Interviewer: Which target is this, and which two sequences do we start from?

Designer: The target is a pectate lyase from Actinomycetes, possibly one domain of it. Every structure and every verdict on binding here is computed, the verdicts from a modelled interface score; none is a measurement.

Target: MDATISASDKVFQHNGSGTVHIKNFRVENAGKLYRACGNCSTSYQRHVVIDNVVVRDTDAIAGINTNWGDTARFSRITIVGDPDRHTSICVKYRGVPKGSEPVEIREGADGVNCLYAPSDITYQ

Starting binder, 64 residues: MSDITIELDSNKLYVYYEGEEPTRLKSGKKLRIPIDDTDDDDDYLEINVDGVPLRVRRRRRRRR

Folding the sequences together gives this model.
Amino acid sequence: MDATISASDKVFQHNGSGTVHIKNFRVENAGKLYRACGNCSTSYQRHVVIDNVVVRDTDAIAGINTNWGDTARFSRITIVGDPDRHTSICVKYRGVPKGSEPVEIREGADGVNCLYAPSDITYQ
Amino acid sequence: MSDITIELDSNKLYVYYEGEEPTRLKSGKKLRIPIDDTDDDDDYLEINVDGVPLRVRRRRRRRR
Repeated sequence: MDATISASDKVFQHNGSGTVHIKNFRVENAGKLYRACGNCSTSYQRHVVIDNVVVRDTDAIAGINTNWGDTARFSRITIVGDPDRHTSICVKYRGVPKGSEPVEIREGADGVNCLYAPSDITYQ
Repeated sequence: MSDITIELDSNKLYVYYEGEEPTRLKSGKKLRIPIDDTDDDDDYLEINVDGVPLRVRRRRRRRR
């Protein structure tokens, strides 16, 4: 791994099954830190746990497909340089079969799929 | 379901499965890490990292 800033649309794309833990990480200049695939061949239920992560100049931290039961849990998240608080923390999609584009529904904590409280998020 | 952990330690990227020793990920623009022992070739985590900086620095967008 080189020490350069990623310009990728998604840093972690979760195509498969199971749970991904992202911890002690820093991301800058990305579309999303994590995206649960919403139009892969298999519509797995996917889970992500994001802990102790610093986020800068990134559109969204996680995108997940709620119609498949995906979950994203957040703790110790620091968002840097975002005074207007425009960074999306957890974006909810409707996942679709391969060949179509997933549909964005809404964003924000909900106690079911997007799991965090205001105390989990620090703006600096 | 298998748990995979991705951790940044001293600007090095590590991956490990539950109960296993961490493995350092080598440099690459796109890495595919298998999640389970399955016959589904799409059962993986894709990592798209251009580097792991000591400090996050702003860079101009590159053409590929």

Interviewer: The first round makes two swaps in the binder, D3T and I47L. Do they damage binding to the target?

Designer: They don't; predicted binding improves, and both are carried forward. The starting design has no trustworthy modelled placement, so there are no earlier contacts to compare. Now T3, on the binder's first strand, rests against the target's H21, and L47, on its fourth, against V11 and F12. Losing a charge at 3 may help, but the pair can't be separated here.

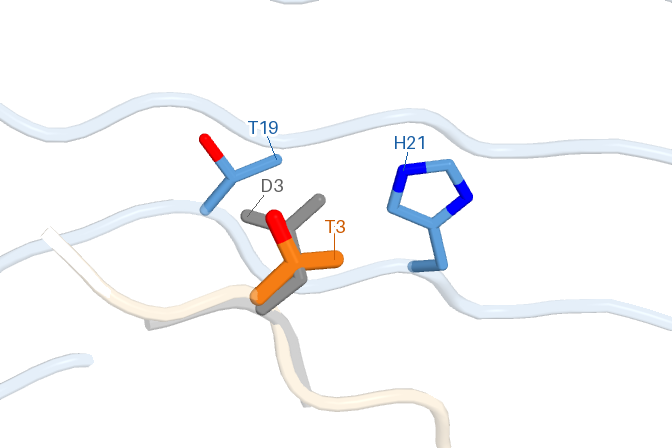
D3T up close, with the old side chain in gray, the new one in orange, and the target's T19 and H21 in blue. Here and below, any dashes link polar atoms that lie close in one sampled model; the text follows the consensus of the predictions, so the two can differ.

Interviewer: Next I'm planning to introduce I6Q and S10N. What happens to binding?

Designer: It decreases, by prediction, so both are dropped; each round builds on the best design so far. I6, on strand 1, presses against the target's F12 while its backbone pairs with H21 and K23. S10, in a loop, has no lasting contact at this stage. The variant has no reliable placement. A polar side chain probably suits F12 poorly, though S10N may share the blame.

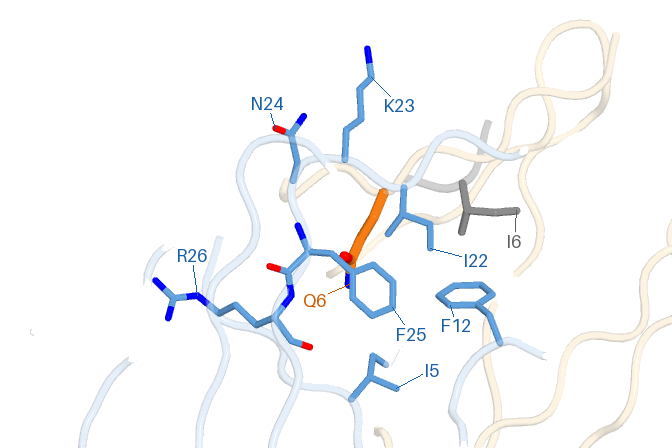
I6Q laid onto the earlier design's pose, with the target's I5, F12, I22, K23, N24, F25 and R26.

Interviewer: Is it correct to say that the I35M and E46Q variant outperforms the best design so far?

Designer: Correct; it is predicted to outperform it, and both swaps stay. In its loop, I35 touches only the target's G16, while M35 reaches H14, S17, G18 and V20. On strand 4, residue 46 keeps its backbone pairing with Q13 but loses its side-chain packing there. N11 also gains a hydrogen bond to M1's backbone. Methionine's longer side chain may explain the wider reach, but the score covers both swaps.

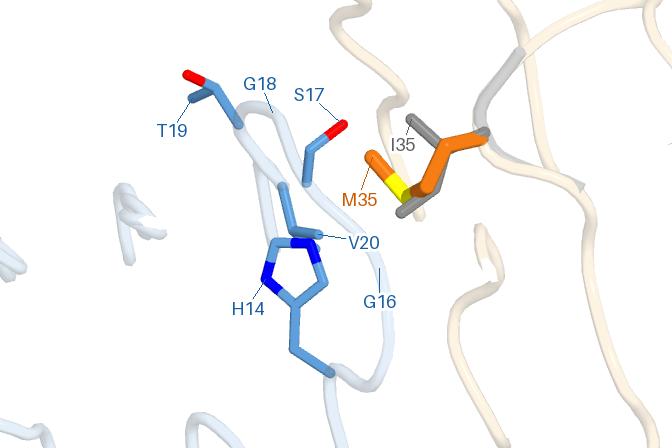
I35M up close, with the target's H14, G16, S17, G18, T19 and V20.

Interviewer: P53S comes alone. Is that variant a weaker or stronger partner for the target?

Designer: Much stronger, the model suggests, and S53 is carried forward. P53, on strand 4, has no lasting contact. S53 pairs backbone to backbone with the target's T4, and its side chain hydrogen-bonds to E28. Proline's ring limits backbone hydrogen bonding, which probably explains much of the gain. Nearby, L8 now meets A3, and S10 bonds to M1's backbone and pairs with A3. E7's packing against K23 and N11's bonds to the backbones of M1 and A3 disappear.

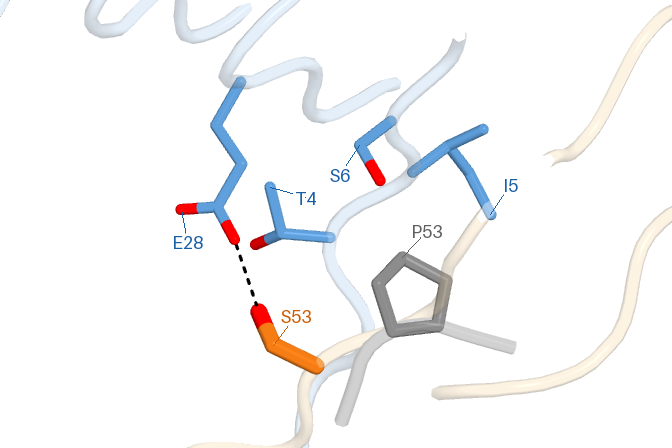
P53S up close, with the target's T4, I5, S6 and E28.

Interviewer: What's the binding verdict on L45Q with V52L?

Designer: Unfavorable: much weaker predicted binding, so neither is kept. Both positions are on strand 4. L45 sits against the target's F12, H14 and V20, and V52 against I5. With both changed, the model no longer places the binder reliably. Glutamine's polarity looks ill suited to L45's largely greasy surroundings, but this round can't say how much V52L adds.

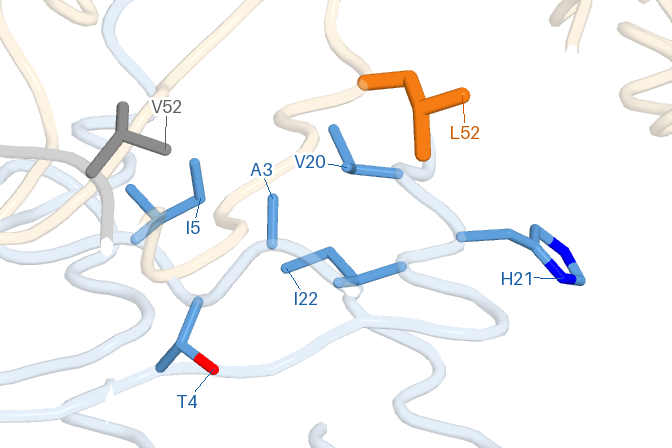
V52L laid onto the earlier design's pose, with the target's A3, T4, I5, V20, H21 and I22.

Interviewer: What does N11G do to the binder's affinity for the target?

Designer: It lowers the predicted affinity, so N11 stays. This loop residue makes only glancing contact with the target's M1 and A3, and so does the glycine. The differences lie next door: S10 loses its bond to M1's backbone and its pairing with A3, and L8 no longer touches R26, though E7 now meets K23. Glycine has no side chain and is more flexible, which may unsettle the loop.

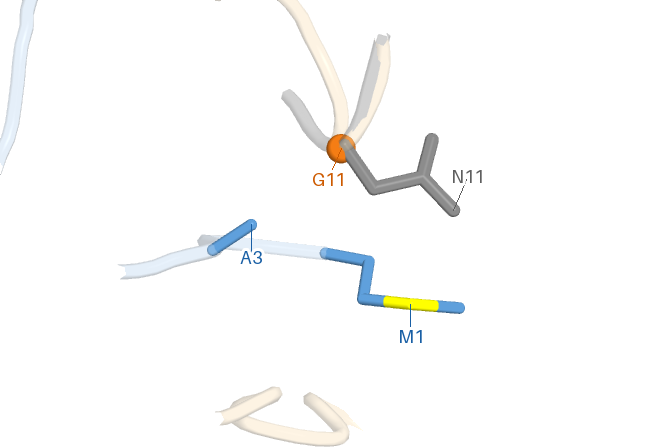
N11G up close, with the target's M1 and A3.

Interviewer: Now L13F and L45N together. Do they damage binding?

Designer: They do; predicted binding suffers badly, and both are dropped. L13, on strand 2, rests against the target's F25. L45 is again the residue beside F12, H14 and V20. The variant has no dependable placement, so its new contacts can't be read. Asparagine is polar where leucine was greasy, a likely problem, but L13F could also contribute.

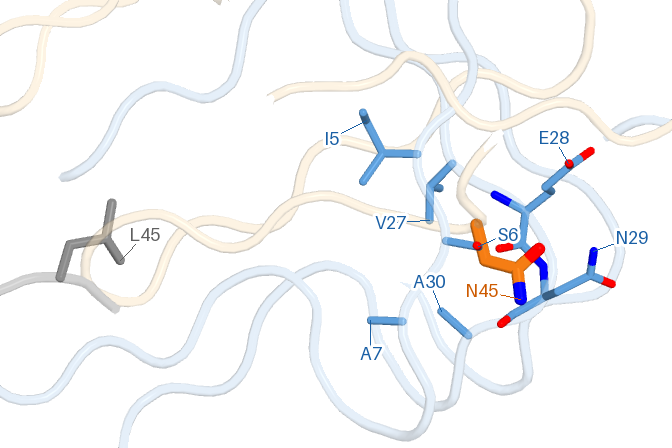
L45N laid onto the earlier design's pose, with the target's I5, S6, A7, V27, E28, N29 and A30.

Interviewer: I'm planning to introduce I4V and D50W. What happens to binding?

Designer: It decreases sharply in the prediction, so I4 and D50 remain. On strand 1, V4 keeps the backbone pairing with the target's T19 and H21 but loses contact with V20. On strand 4, D50 pairs with S6, touches A7, and hydrogen-bonds to S8's side chain and backbone; W50 merely grazes S6. S10's bonds to M1 and A3 go too. New contacts from E7 and Y16 to K23, and from V52 to A3, don't make up for it. Tryptophan's bulk is a plausible culprit, though the two swaps aren't separated.

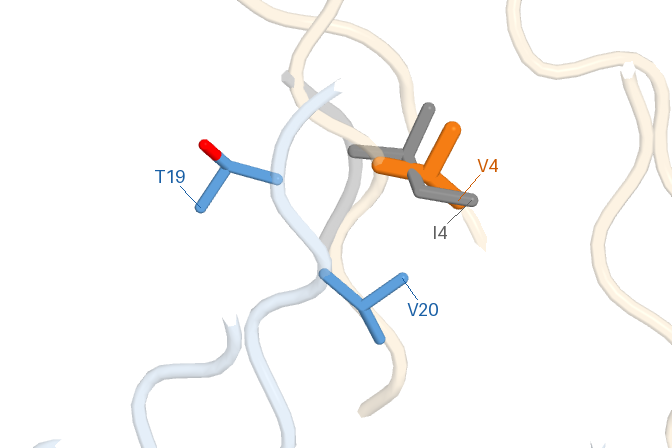
I4V up close, with the target's T19 and V20.

Interviewer: Position 45 again, this time L45V alone. Is it correct to say that it outperforms the best design so far?

Designer: Incorrect; predicted performance is on par, and L45 is kept. V45 still rests against the target's F12, H14 and V20, and L8 gains a backbone pairing with K23. Valine is smaller but still greasy, which probably explains why it is tolerated.

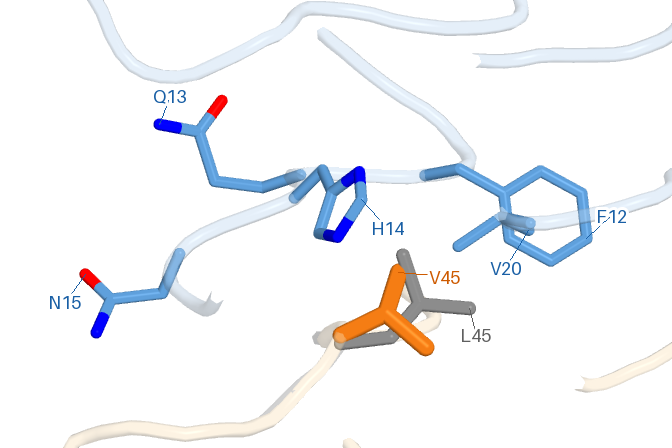
L45V up close, with the target's F12, Q13, H14, N15 and V20.

Interviewer: Is the variant with L47I and V52F a weaker or stronger partner?

Designer: Much weaker, by prediction, and it goes no further. On strand 4, I47 keeps F12 but loses V11. F52 keeps I5 and adds A3, so extra contact at 52 doesn't rescue the design. Elsewhere, I4 loses V20, L8 loses A3, and S10 loses its bond to M1's backbone. I6 gains F25, E7 gains K23 and M35 gains G16. This pair alone doesn't show which swap does the harm.

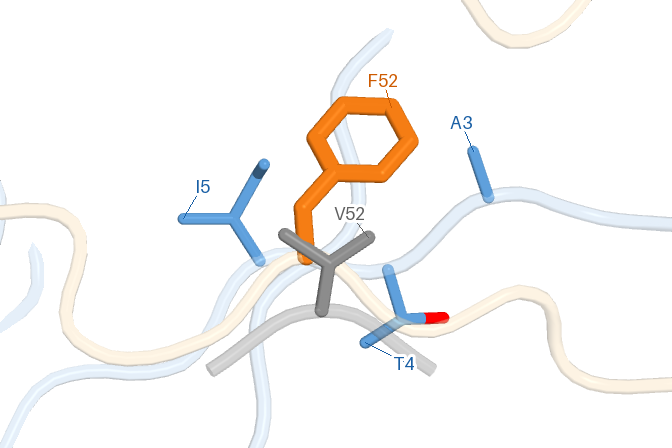
V52F up close, with the target's A3, T4 and I5.

Interviewer: Then take L47I by itself. What's the binding verdict?

Designer: Unfavorable: much weaker predicted binding, so L47 stays. The isoleucine again touches the target's F12 but not V11. I4 loses V20, and E7 trades its hydrogen bond and packing at N24 for packing and a salt bridge with K23. M35 also gains G16. Leucine and isoleucine are equally large and greasy, so shape may matter here, but the contacts don't fully explain so large a drop. This swap is enough to cause a large loss; V52F's own effect remains unknown.

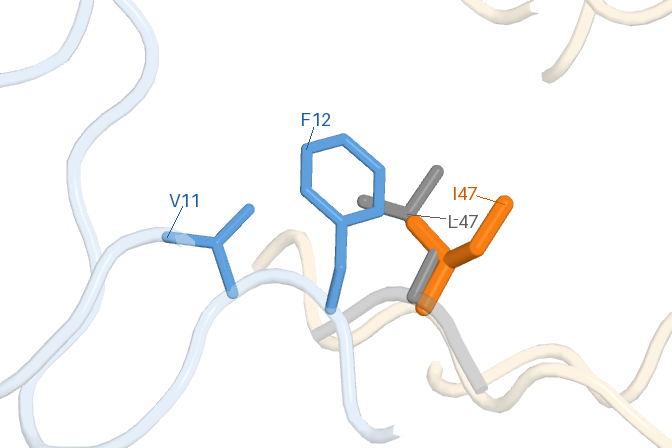
L47I up close, with the target's V11 and F12.

Interviewer: What does I6Q, now joined by S53T, do to the binder's affinity?

Designer: It lowers the predicted affinity greatly, and both are dropped. I6 offers a greasy side chain to the target's F12 and backbone pairing to H21 and K23. S53 pairs with T4 and bonds to E28. The variant has no trustworthy placement to show which of these survive. Glutamine's polarity beside F12 is again a reasonable suspect, but S53T hasn't been tested separately.

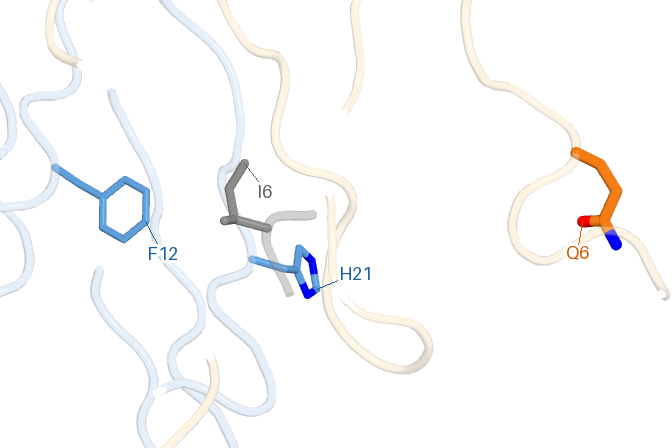
I6Q laid onto the earlier design's pose, with the target's F12 and H21.

Interviewer: Do S53N and L54N, side by side on strand 4, damage binding?

Designer: They do; predicted binding suffers, and neither is carried forward. N53 keeps the backbone pairing with the target's T4 but loses the bond to E28. L54 rests against M1 and A3, and N54 has no lasting contact. R55's backbone pairing and R57's salt bridge, both with D2, vanish, as does D42's backbone bond to N15. Y44 gains a bond to N15 and D50 touches S8. Replacing greasy L54 with a polar residue probably costs something, but the share of each swap is unknown.

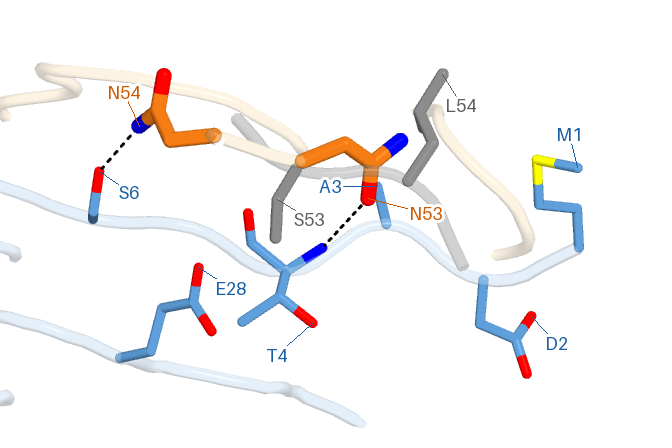
S53N and L54N up close, with the target's M1, D2, A3, T4, S6 and E28.

Interviewer: I'm planning to introduce I6F and D50P. What happens to binding?

Designer: It decreases sharply, the model predicts, so I6 and D50 stay. I6 is the residue against F12, paired with H21 and K23. D50 pairs with S6, touches A7 and bonds to S8. No reliable placement remains. Proline limits backbone hydrogen bonding, so it may break the pairing with S6; the larger aromatic ring at 6 could hurt as well.

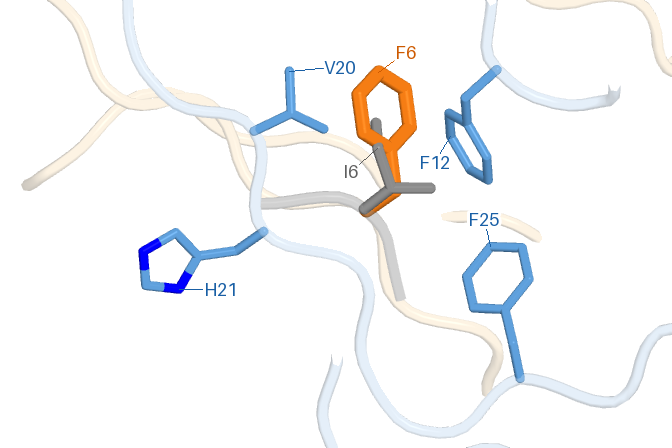
I6F up close, with the target's F12, V20, H21 and F25.

Interviewer: Is it correct to say that the variant with N11R and V52N outperforms the best design so far?

Designer: Incorrect; it is predicted to underperform by a wide margin, and both swaps are dropped. R11 loses even N11's light touch on the target's M1 and A3, and N52 loses V52's contact with I5. S10's bond to M1's backbone disappears, L8 leaves R26, and its backbone pairing moves from N24 to K23, which E7 also touches now. A polar side chain facing I5 is a likely weakness, but N11R is mixed in.

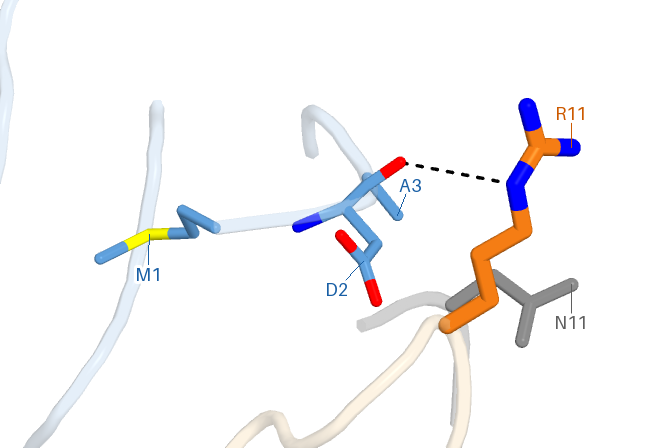
N11R up close, with the target's M1, D2 and A3.

Interviewer: Is the variant with N48H and V56A a weaker or stronger partner?

Designer: Apparently neither; predicted binding is about the same, so N48 and V56 are kept. On strand 4, H48 retains the backbone pairing with the target's V11 but loses N48's side-chain bond to K10's backbone. In the loop after it, A56 only grazes M1, where V56 made fuller contact. L54 leaves M1 and D42 loses its bond to N15, while Y44 gains one there and Q46 touches Q13. Those gains may offset the losses, or the lost contacts may count for little.

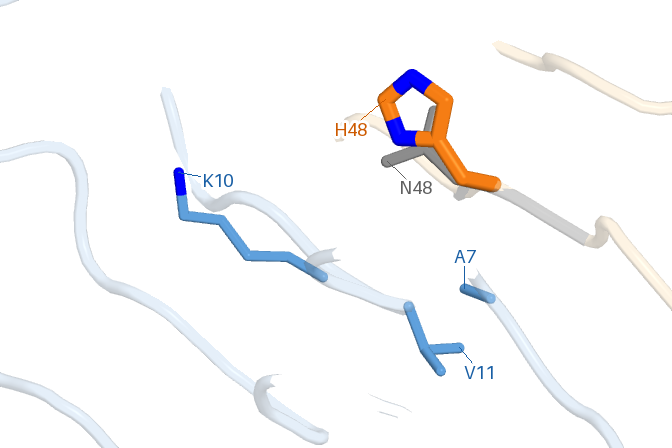
N48H up close, with the target's A7, K10 and V11.

Interviewer: V52Y comes alone. What's the binding verdict?

Designer: Unfavorable: much weaker predicted binding, so V52 stays. Y52 still touches the target's I5, so the local contact doesn't explain the drop. Elsewhere, I4 loses V20, L8 loses A3 and S10 loses M1's backbone, while T3 gains H21, E7 gains K23 and N11 gains a bond to M1's backbone. Tyrosine is much larger than valine, and its bulk may disturb the neighbors.

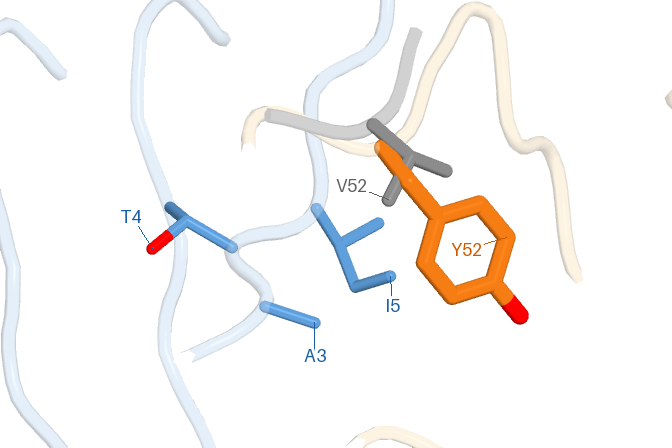
V52Y up close, with the target's A3, T4 and I5.

Interviewer: What does L47I combined with N48I do to the binder's affinity?

Designer: It lowers the predicted affinity greatly, and both are dropped. I47 again meets F12 without V11. I48 keeps the backbone pairing with V11, but its greasy side chain can't replace N48's hydrogen bond to K10's backbone. I4 also loses V20, while E7 gains K23 and M35 gains G16. L47I alone already brings a large loss, so N48I's own share can't be read.

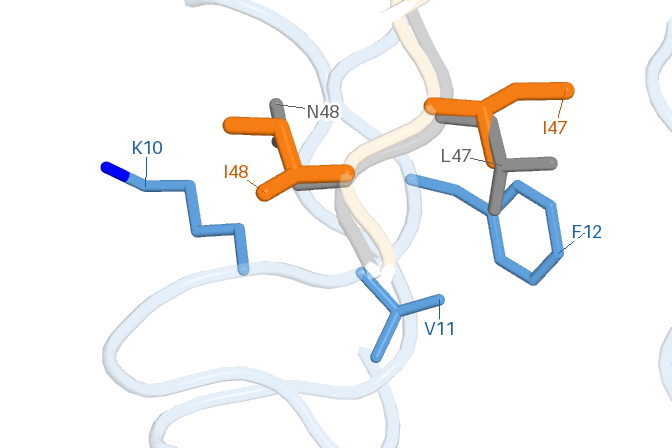
L47I and N48I up close, with the target's K10, V11 and F12.

Interviewer: Do E7Y and L45A damage binding?

Designer: They do; predicted binding suffers badly, and E7 and L45 stay. The whole modelled pose shifts. E7 bonds to and rests against the target's N24, while Y7 moves to K23. A45 loses F12, H14 and V20 altogether. L8 leaves R26, and S10 loses its links to M1 and A3; T3 gains H21 and N11 gains D2. Alanine may simply be too small to fill L45's place, but E7Y could also drive the shift.

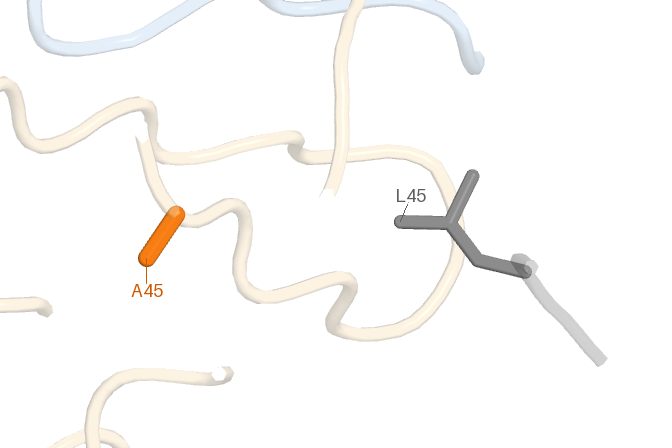
L45A, with the old binder laid onto the new pose; no target residue is close enough to be drawn.

Interviewer: So which design finishes as the best?

Designer: The one carrying D3T, I47L, I35M, E46Q and P53S. It is predicted to bind far better than the start, with a confident modelled interface.

Final binder: MSTITIELDSNKLYVYYEGEEPTRLKSGKKLRIPMDDTDDDDDYLQLNVDGVSLRVRRRRRRRR

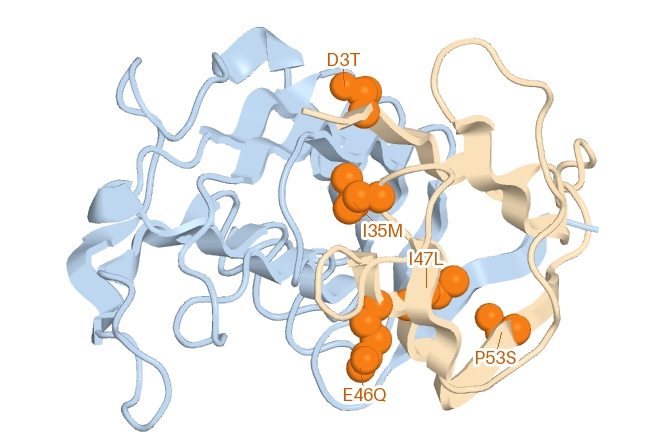
The whole final complex, with the target in pale blue, the binder in pale orange, and the side chains that differ from the start as orange spheres.

Interviewer: What does this target want from a binder?

Designer: The predictions favor two binder strands that pair with the target's backbone. Strand 1 runs along T19 to N24, with I4 against V20 and I6 against F12. Strand 4 pairs with residues from D2 to Q13 and carries much of the rest.

On strand 4, position 45 wants a greasy side chain of some size: leucine and valine score alike, while glutamine, asparagine and alanine appear only in losing pairs. Position 47 favors leucine; isoleucine alone is much worse. Position 52 favors compact valine. Tyrosine alone is much worse there, and leucine, phenylalanine and asparagine all fall in losing pairs.

Position 53 wants serine, far better than proline, to pair with T4 and reach E28. Threonine and asparagine there lose only in company, so their own effects are open. D50 is worth keeping for S6 and S8, with the same doubt about tryptophan and proline. Position 48 seems to tolerate histidine.

On strand 1, keep I6 greasy: glutamine and phenylalanine both lose, though always beside another swap. In the loops, M35 covers H14, G18 and V20, and N11 is better than glycine despite its light contact, perhaps because it supports S10.

Above all, the predictions advise against polar side chains facing F12 or I5, proline where a strand must pair, and judging a swap by its own contacts alone. V52Y keeps its contact with I5 and still loses badly.